# Side-chain changes in a minibinder for an Enterococcus alpha/beta hydrolase

The target is an alpha/beta hydrolase from Enterococcus.

Target sequence: MNIREIKLQQLSTLLYGRPADKVVLYLHGQAGNKEEAAIAAEIFATKGWQTFAIDLPKHGQRKNEATERLPWEVVPELNMITDYLSENWQQVTLYANSISAWFSLMAFSEKIFTQAFFVSPVLDMEELIYQMMTWAQVTVNELQEKKEIQTDFGQNLSWQYLQYAKEKPISSWPTPTKILYGEKDHLTPLATVQTFAEHTNSQLTIMPAAEHWFHTPDQMAFLKDWLSKSIEN

Starting binder sequence: MSSEKDREIVELLREYKRAGGSSPELQERIKEKLFEMNADEIVEALRRIRDSREARAELVNFAIWVGYSPDQIEEILRRFRQ

Backbone model:
Amino acid sequence: MNIREIKLQQLSTLLYGRPADKVVLYLHGQAGNKEEAAIAAEIFATKGWQTFAIDLPKHGQRKNEATERLPWEVVPELNMITDYLSENWQQVTLYANSISAWFSLMAFSEKIFTQAFFVSPVLDMEELIYQMMTWAQVTVNELQEKKEIQTDFGQNLSWQYLQYAKEKPISSWPTPTKILYGEKDHLTPLATVQTFAEHTNSQLTIMPAAEHWFHTPDQMAFLKDWLSKSIEN
Amino acid sequence: MSSEKDREIVELLREYKRAGGSSPELQERIKEKLFEMNADEIVEALRRIRDSREARAELVNFAIWVGYSPDQIEEILRRFRQ
């Protein structure tokens, strides 16, 4: 696989595949990185797509940067990236894993990509934040008063983040979208993904017994087969 | 006492930090090891790194995103806090 490192402003990015008129924007999930795109990029290359992969703030080569994984940091960055891609490729497809699906919903509701793939998407950030508050034993009043509370699980709680999520419900998503969802995913309830798929006319595929992270040989084979069958020229 | 897996995950986390906290290979190894562990082993790993909030936060973050349920995470945190 041809792999090139590209600096886009201050971002170190990876471009996979031989030059083409079509590119996939690959957005990894929490605890991931841009190198994870290699597997999907091989499949996309068989259909004539390059793959452009980035690290989210606090991930990969950005682990020690000041920029935080917050929507008011991530959303403008994603829009700068897609502007660059639209200027340099004729077609752009979106691949978003987990939390990156939610960031994509925040950033791109007014855009139409050729297609989108959501893998184990996070679709209800407000509910996820309330779950993290339960884990941290933090009440809504306490978070409102303190504004930011440090936790033992890698995410600080932020009043501003919670308000952002509450004020930006998902109202429209026009991009033709295919969703892969593990039956045992605990981070997005099945009803939530079903409701989203119905409202957006997205195609939902559920893998029996699979968790949030697709990683076992069977799960990876399922994911690869799904991508191969799903990506359209 | 403690299982071999709790010592192994702590060593992987240390190696990951020494490599700059960005190694894709080490990330994958950490996630795979955590998927093989149970709640008892994770609590013991947290106790080994009790003095480092950063290390504990990273371990629990990986556990959340590899697929531990909300109830399992709540139990792990409750037991660690005892």
């Amino acid at each position: 696989m041809n792999i090139r490192e590209i600096k886009l402003q201050q971002l170190s990015t990876l471009l996979y595949g031989r030059p083409a008129d079509k590119v996939v924007l690959y957005l990894h999930g929490q605890a991931g990185n841009k190198e994870e795109a290699a597997i999907a990029a091989e499949i996309f290359a068989t259909k004539g797509w390059q793959t452009f992969a980035i690290d989210l703030p606090k991930h990969g080569q950005r682990k020690n940067e000041a920029t935080e994984r917050l929507p008011w940091e991530v959303v403008p960055e994603l829009n700068m990236i897609t502007d660059y891609l639209s200027e340099n490729w004729q077609q752009v497809t979106l691949y978003a894993n987990s939390i990156s699906a939610w960031f994509s919903l925040m950033a791109f509701s007014e855009k139409i990509f050729t297609q989108a793939f959501f893998v184990s998407p996070v679709l209800d950030m407000e509910e996820l934040i309330y779950q993290m508050m339960t884990w941290a034993q933090v009440t809504v009043n306490e978070l409102q008063e303190k504004k930011e509370i440090q936790t033992d699980f890698g995410q600080n709680l932020s009043w501003q983040y919670l308000q952002y999520a509450k004020e930006k419900p998902i109202s429209s998503w026009p991009t033709p979208t295919k969703i892969l969802y593990g039956e045992k995913d605990h981070l997005t309830p099945l009803a939530t993904v079903q409701t989203f798929a119905e409202h957006t006319n997205s195609q939902l595929t559920i893998m029996p017994a699979a968790e949030h992270w697709f990683h076992t040989p069977d799960q990876m084979a399922f994911l690869k087969d799904w991508l191969s069958k799903s990506i359209e020229n | 006492m403690s299982s071999e897996k709790d010592r192994e995950i702590v060593e992987l986390l240390r190696e990951y930090k020494r490599a700059g906290g960005s190694s894709p290979e080490l990330q994958e190894r950490i996630k795979e090891k955590l998927f093989e562990m149970n709640a008892d082993e994770i609590v013991e790993a947290l106790r080994r790194i009790r003095d480092s909030r950063e290390a504990r936060a990273e371990l629990v973050n990986f556990a959340i995103w590899v697929g531990y349920s909300p109830d399992q995470i709540e139990e792990i945190l409750r037991r660690f806090r005892q």

All structures and binding outcomes here come from computation, not from laboratory measurement.

## Design 1: E58L

Problem: How does E58L, in the binder's fourth helix, compare with the parent sequence, for now the starting binder?

Solution: It is predicted to bind far worse. E58 forms a salt bridge with target K63, while leucine finds no lasting partner. The missing charge is the likely cause, though binder P24 also loses its contacts.

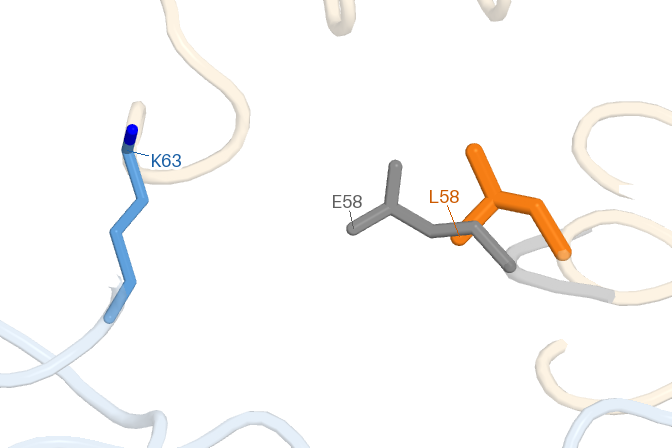
E58L near target K63, with the old side chain gray, the new one orange and target residues blue. The close-ups each come from a single predicted structure, whose polar contacts are dashed; the text goes by what most predictions agree on, which may be fewer bonds.

## Design 2: N61W

Problem: What does N61W do in the same helix?

Solution: The design underperforms in silico. N61 hydrogen-bonds to target Q30; tryptophan instead bonds to the F153 backbone and touches F153, Q155 and L187. Binder S22 and P24 lose their contacts, suggesting that the bulky ring shifts the binder.

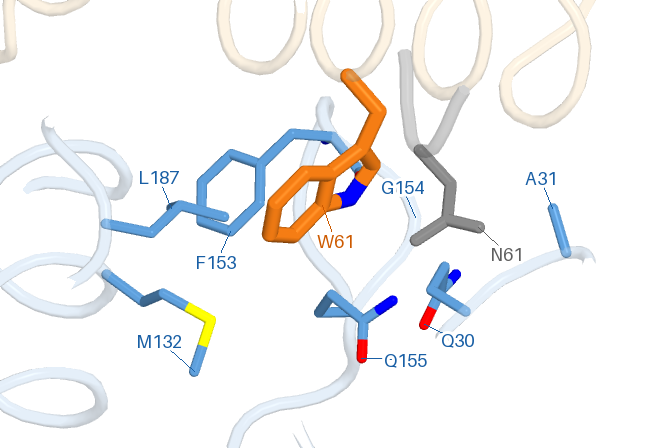
N61W with target Q30, F153, Q155 and L187.

## Design 3: G21R

Problem: How does G21R fare in the loop after the binder's first helix?

Solution: It is computed to be highly unfavorable. Glycine only grazes target K63, whereas arginine lies against it, pairing like charges. Repulsion may be responsible, or the loop may need glycine's flexibility.

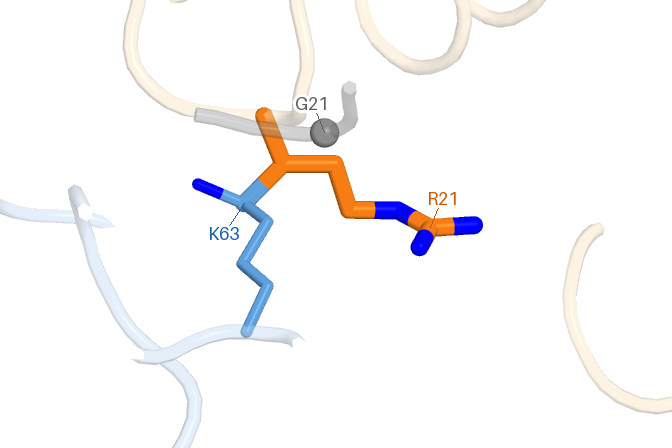
G21R beside target K63.

## Design 4: A57V

Problem: What follows from A57V in the binder's fourth helix?

Solution: Predicted binding is worse. Alanine rests on target F153, and valine also reaches D152 and G154. Elsewhere, the salt bridge from binder K31 to target E36 disappears, so the extra bulk may be nudging the binder out of place.

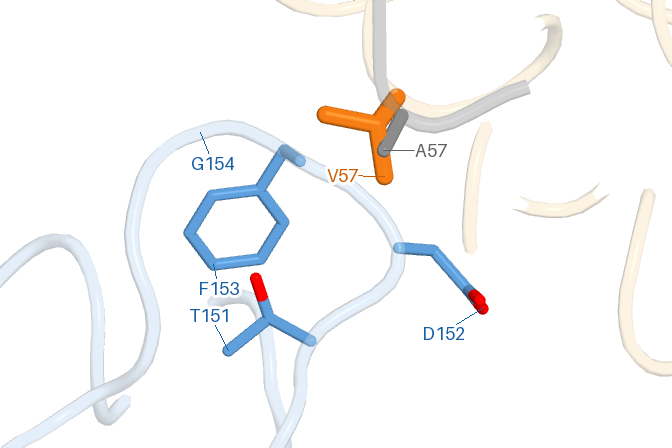
A57V with target D152, F153 and G154.

## Design 5: I64M

Problem: What is the effect of I64M, further along that helix?

Solution: The change is predicted to be very damaging. I64 nestles against target W135 and F153; with methionine, the binder cannot be placed reliably. Both side chains are hydrophobic, so isoleucine's branched shape probably matters.

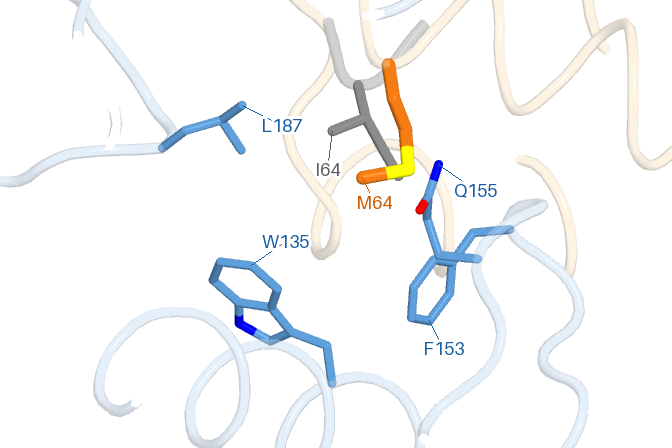
I64M near target W135 and F153.

## Design 6: F62V

Problem: How does the fourth helix respond to F62V?

Solution: The design falls far behind the parent sequence in silico. F62 covers target A31, but valine seems too short to reach it. Binder S22 and P24 lose contact too, hinting that the ring supports a wider stretch of interface.

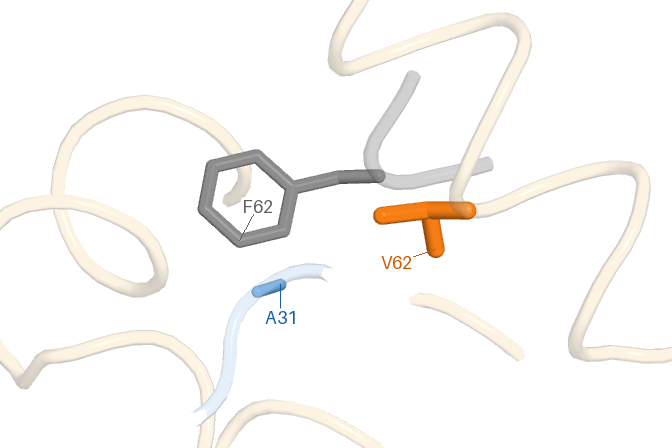
F62V beside target A31.

## Design 7: P24E

Problem: What happens with P24E in the binder's second helix?

Solution: Binding is predicted to be much worse. Proline sits against target N33 and E35, and glutamate leaves the modelled complex uncertain. An acid near target E35 and E36 could be repelled, and proline's rigidity is also gone.

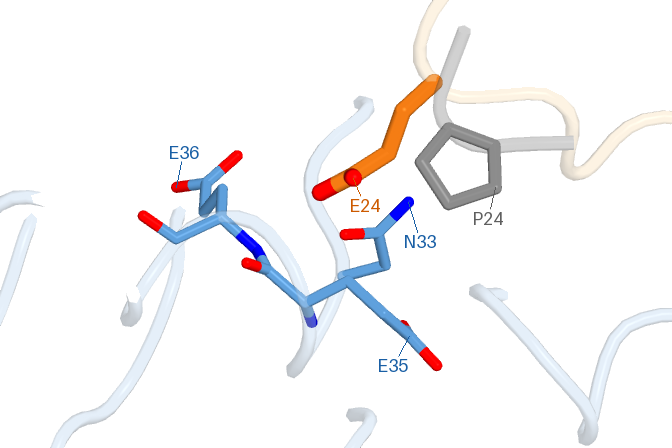
P24E near target N33, E35 and E36.

## Design 8: I64T

Problem: How does threonine fare at binder position 64?

Solution: I64T is computed to be strongly unfavorable. As with methionine, no dependable binding arrangement emerges. Threonine is branched but smaller and polar, so target W135 and F153 appear to want isoleucine's shape and hydrophobicity together.

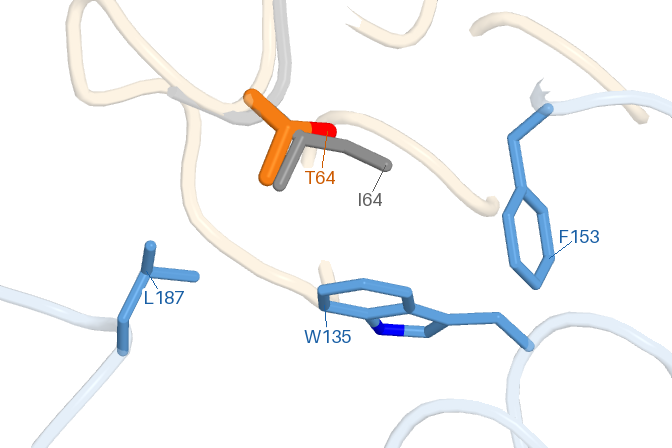
I64T near target W135 and F153.

## Design 9: R81M

Problem: What does R81M do in the binder's fifth helix?

Solution: It underperforms by a wide margin in silico. R81 hydrogen-bonds to target Q137 and the W135 backbone. Methionine's side chain cannot donate such bonds, which may be why the binder's placement becomes doubtful.

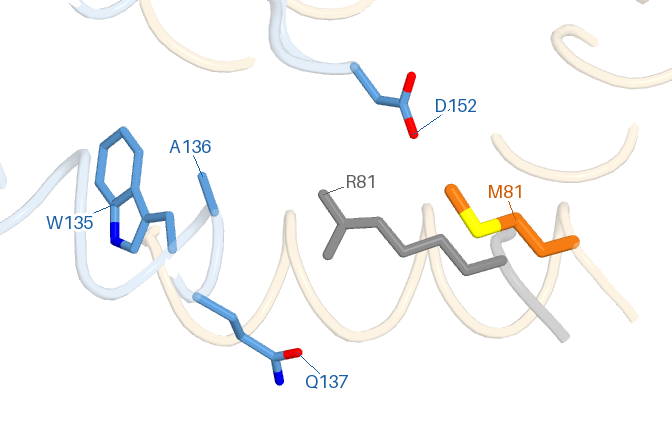
R81M near target W135 and Q137.

## Design 10: S22T

Problem: What comes of S22T, in the loop before the binder's second helix?

Solution: It is predicted to bind better and joins the parent sequence. Both residues touch target G60, but the backbone of binder G20 now hydrogen-bonds to target N64. Threonine's extra methyl group may steady the loop in a shape that allows this.

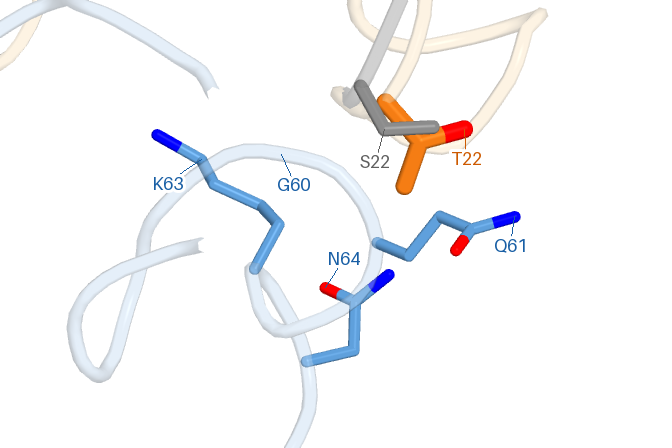
S22T with target G60 and N64.

## Design 11: V66L

Problem: With T22 in place, how does V66L fare in the binder's fourth helix?

Solution: The change is computed to be unfavorable. Valine and leucine both lean on target W213, and binder W65 even gains contacts with target I99 and M132. These contacts do not explain the decline.

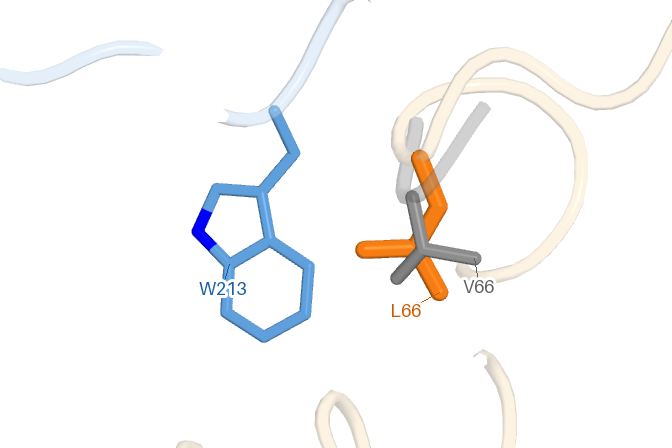
V66L beside target W213.

## Design 12: Q27E

Problem: What is the result of Q27E in the binder's second helix?

Solution: The design is predicted to bind much worse. In the parent sequence, Q27 hydrogen-bonds to the backbone of target A31 and G32; glutamate bonds to N33 instead. It lacks glutamine's donor group and brings negative charge near target E36, either of which could hurt.

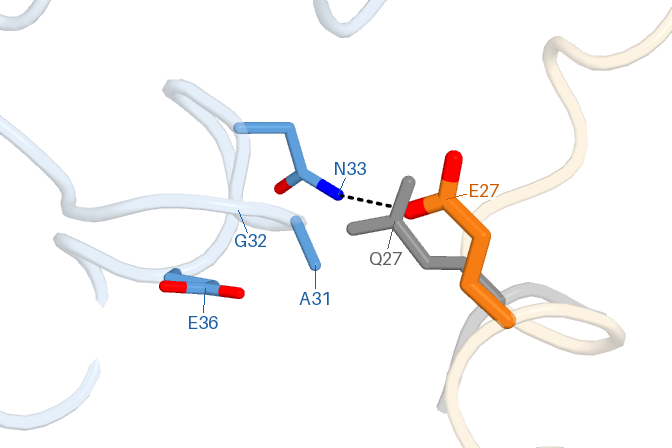
Q27E with target A31, G32, N33 and E36.

## Design 13: E28F

Problem: What about the neighboring binder change, E28F?

Solution: It outperforms in silico and is carried forward alongside T22. E28 has no persistent partner on the target, whereas phenylalanine settles against target W213. Bringing two aromatic side chains together plausibly buries more hydrophobic surface.

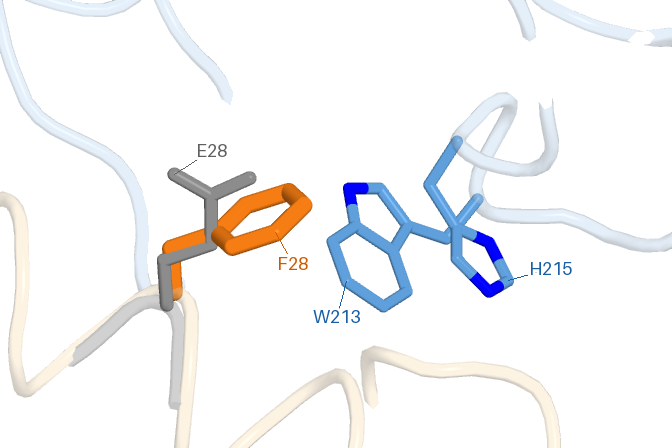
E28F near target W213 and H215.

## Design 14: R53Y

Problem: How does R53Y, in the binder's fourth helix, compare with the updated parent sequence?

Solution: It is predicted to be tolerated, with no clear gain, so R53 stays. Both residues touch target Q150. Tyrosine trades arginine's salt bridge with target D152 for a hydrogen bond to the T151 backbone, apparently an even exchange.

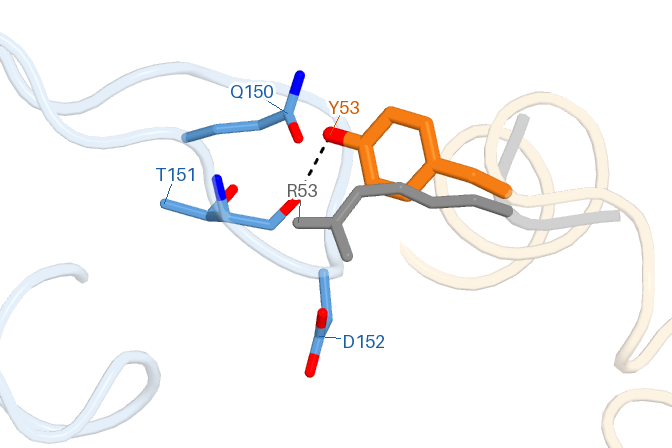
R53Y with target Q150, T151 and D152.

## Design 15: A57Q

Problem: How does glutamine fare at binder position 57?

Solution: A57Q is predicted to be severely damaging. Glutamine keeps alanine's contacts with target D152 and F153, adds G154 and hydrogen-bonds to the T151 backbone. As with valine, more contacts accompany a poorer result, suggesting there is little spare room here.

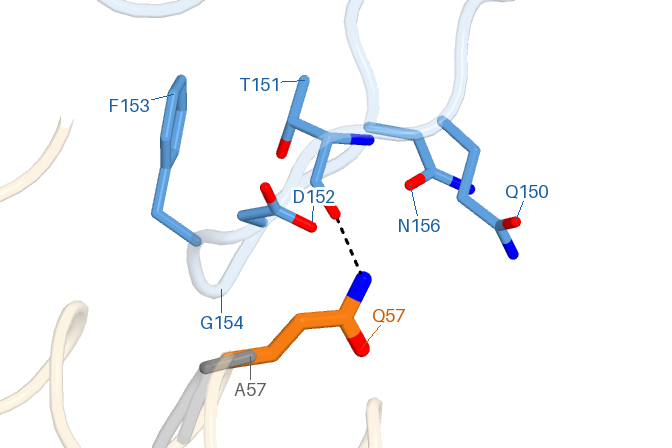
A57Q with target T151, D152, F153 and G154.

## Design 16: K17L

Problem: What does K17L do in the binder's first helix?

Solution: Predicted binding is essentially unchanged, and the parent sequence keeps K17. Neither residue engages the target consistently, which probably explains the indifference.

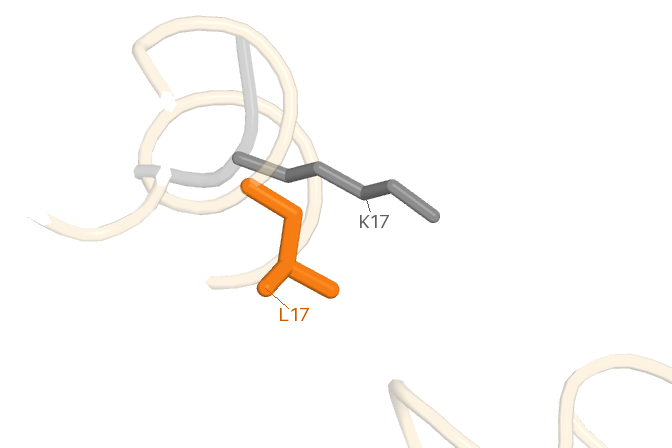
K17L, with no target residue close enough to draw.

## Design 17: V60L

Problem: What is the effect of V60L in the binder's fourth helix?

Solution: It is computed to be about neutral and is not kept. Leucine meets target F153 as valine does, though binder L77 loses touch with that ring. Either hydrophobic side chain seems adequate.

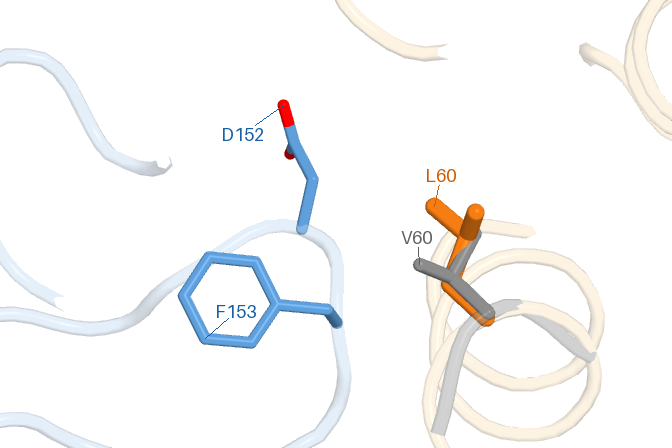
V60L near target D152 and F153.

## What this target wants from a binder

The best design combines S22T and E28F and is predicted to bind far better than the starting binder, with a confidently modelled interface.

Final binder sequence: MSSEKDREIVELLREYKRAGGTSPELQFRIKEKLFEMNADEIVEALRRIRDSREARAELVNFAIWVGYSPDQIEEILRRFRQ

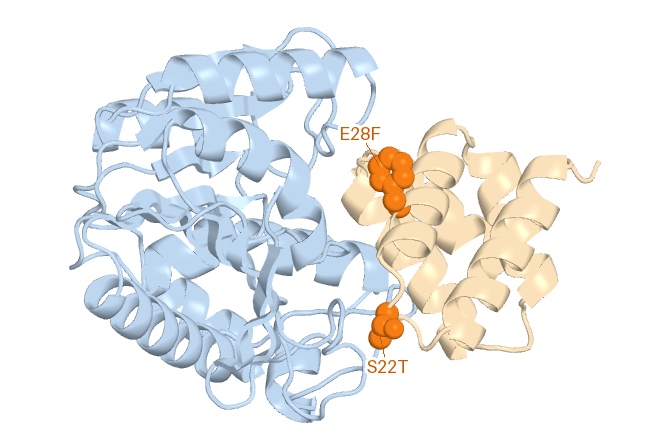
The final complex, with the target pale blue, the binder pale orange and the changed side chains as orange spheres.

The predictions favor well-fitted hydrophobic side chains against the target's aromatic residues. Binder F28 and V66 meet target W213, binder I64 meets W135 and F153, and binder V60, or leucine, covers F153. Binder F62 supplies a large ring over target A31. Binder W65, P70, I73 and L77 extend the modelled hydrophobic surface, but were never varied.

Among polar contacts, the predictions favor an acid at binder position 58 for target K63, glutamine at 27 for the target A31 backbone, and arginine at 81 for target W135 and Q137. Binder G21, T22 and P24 are the preferred residues near target G60, K63 and N33, while binder positions 17 and 53 each tolerate the alternative tried.

The predictions argue against enlarging binder A57 or N61, swapping binder I64 or V66 for the similar residues tried, and placing like charges near target K63, E35 or E36. Extra contacts alone do not ensure better predicted binding.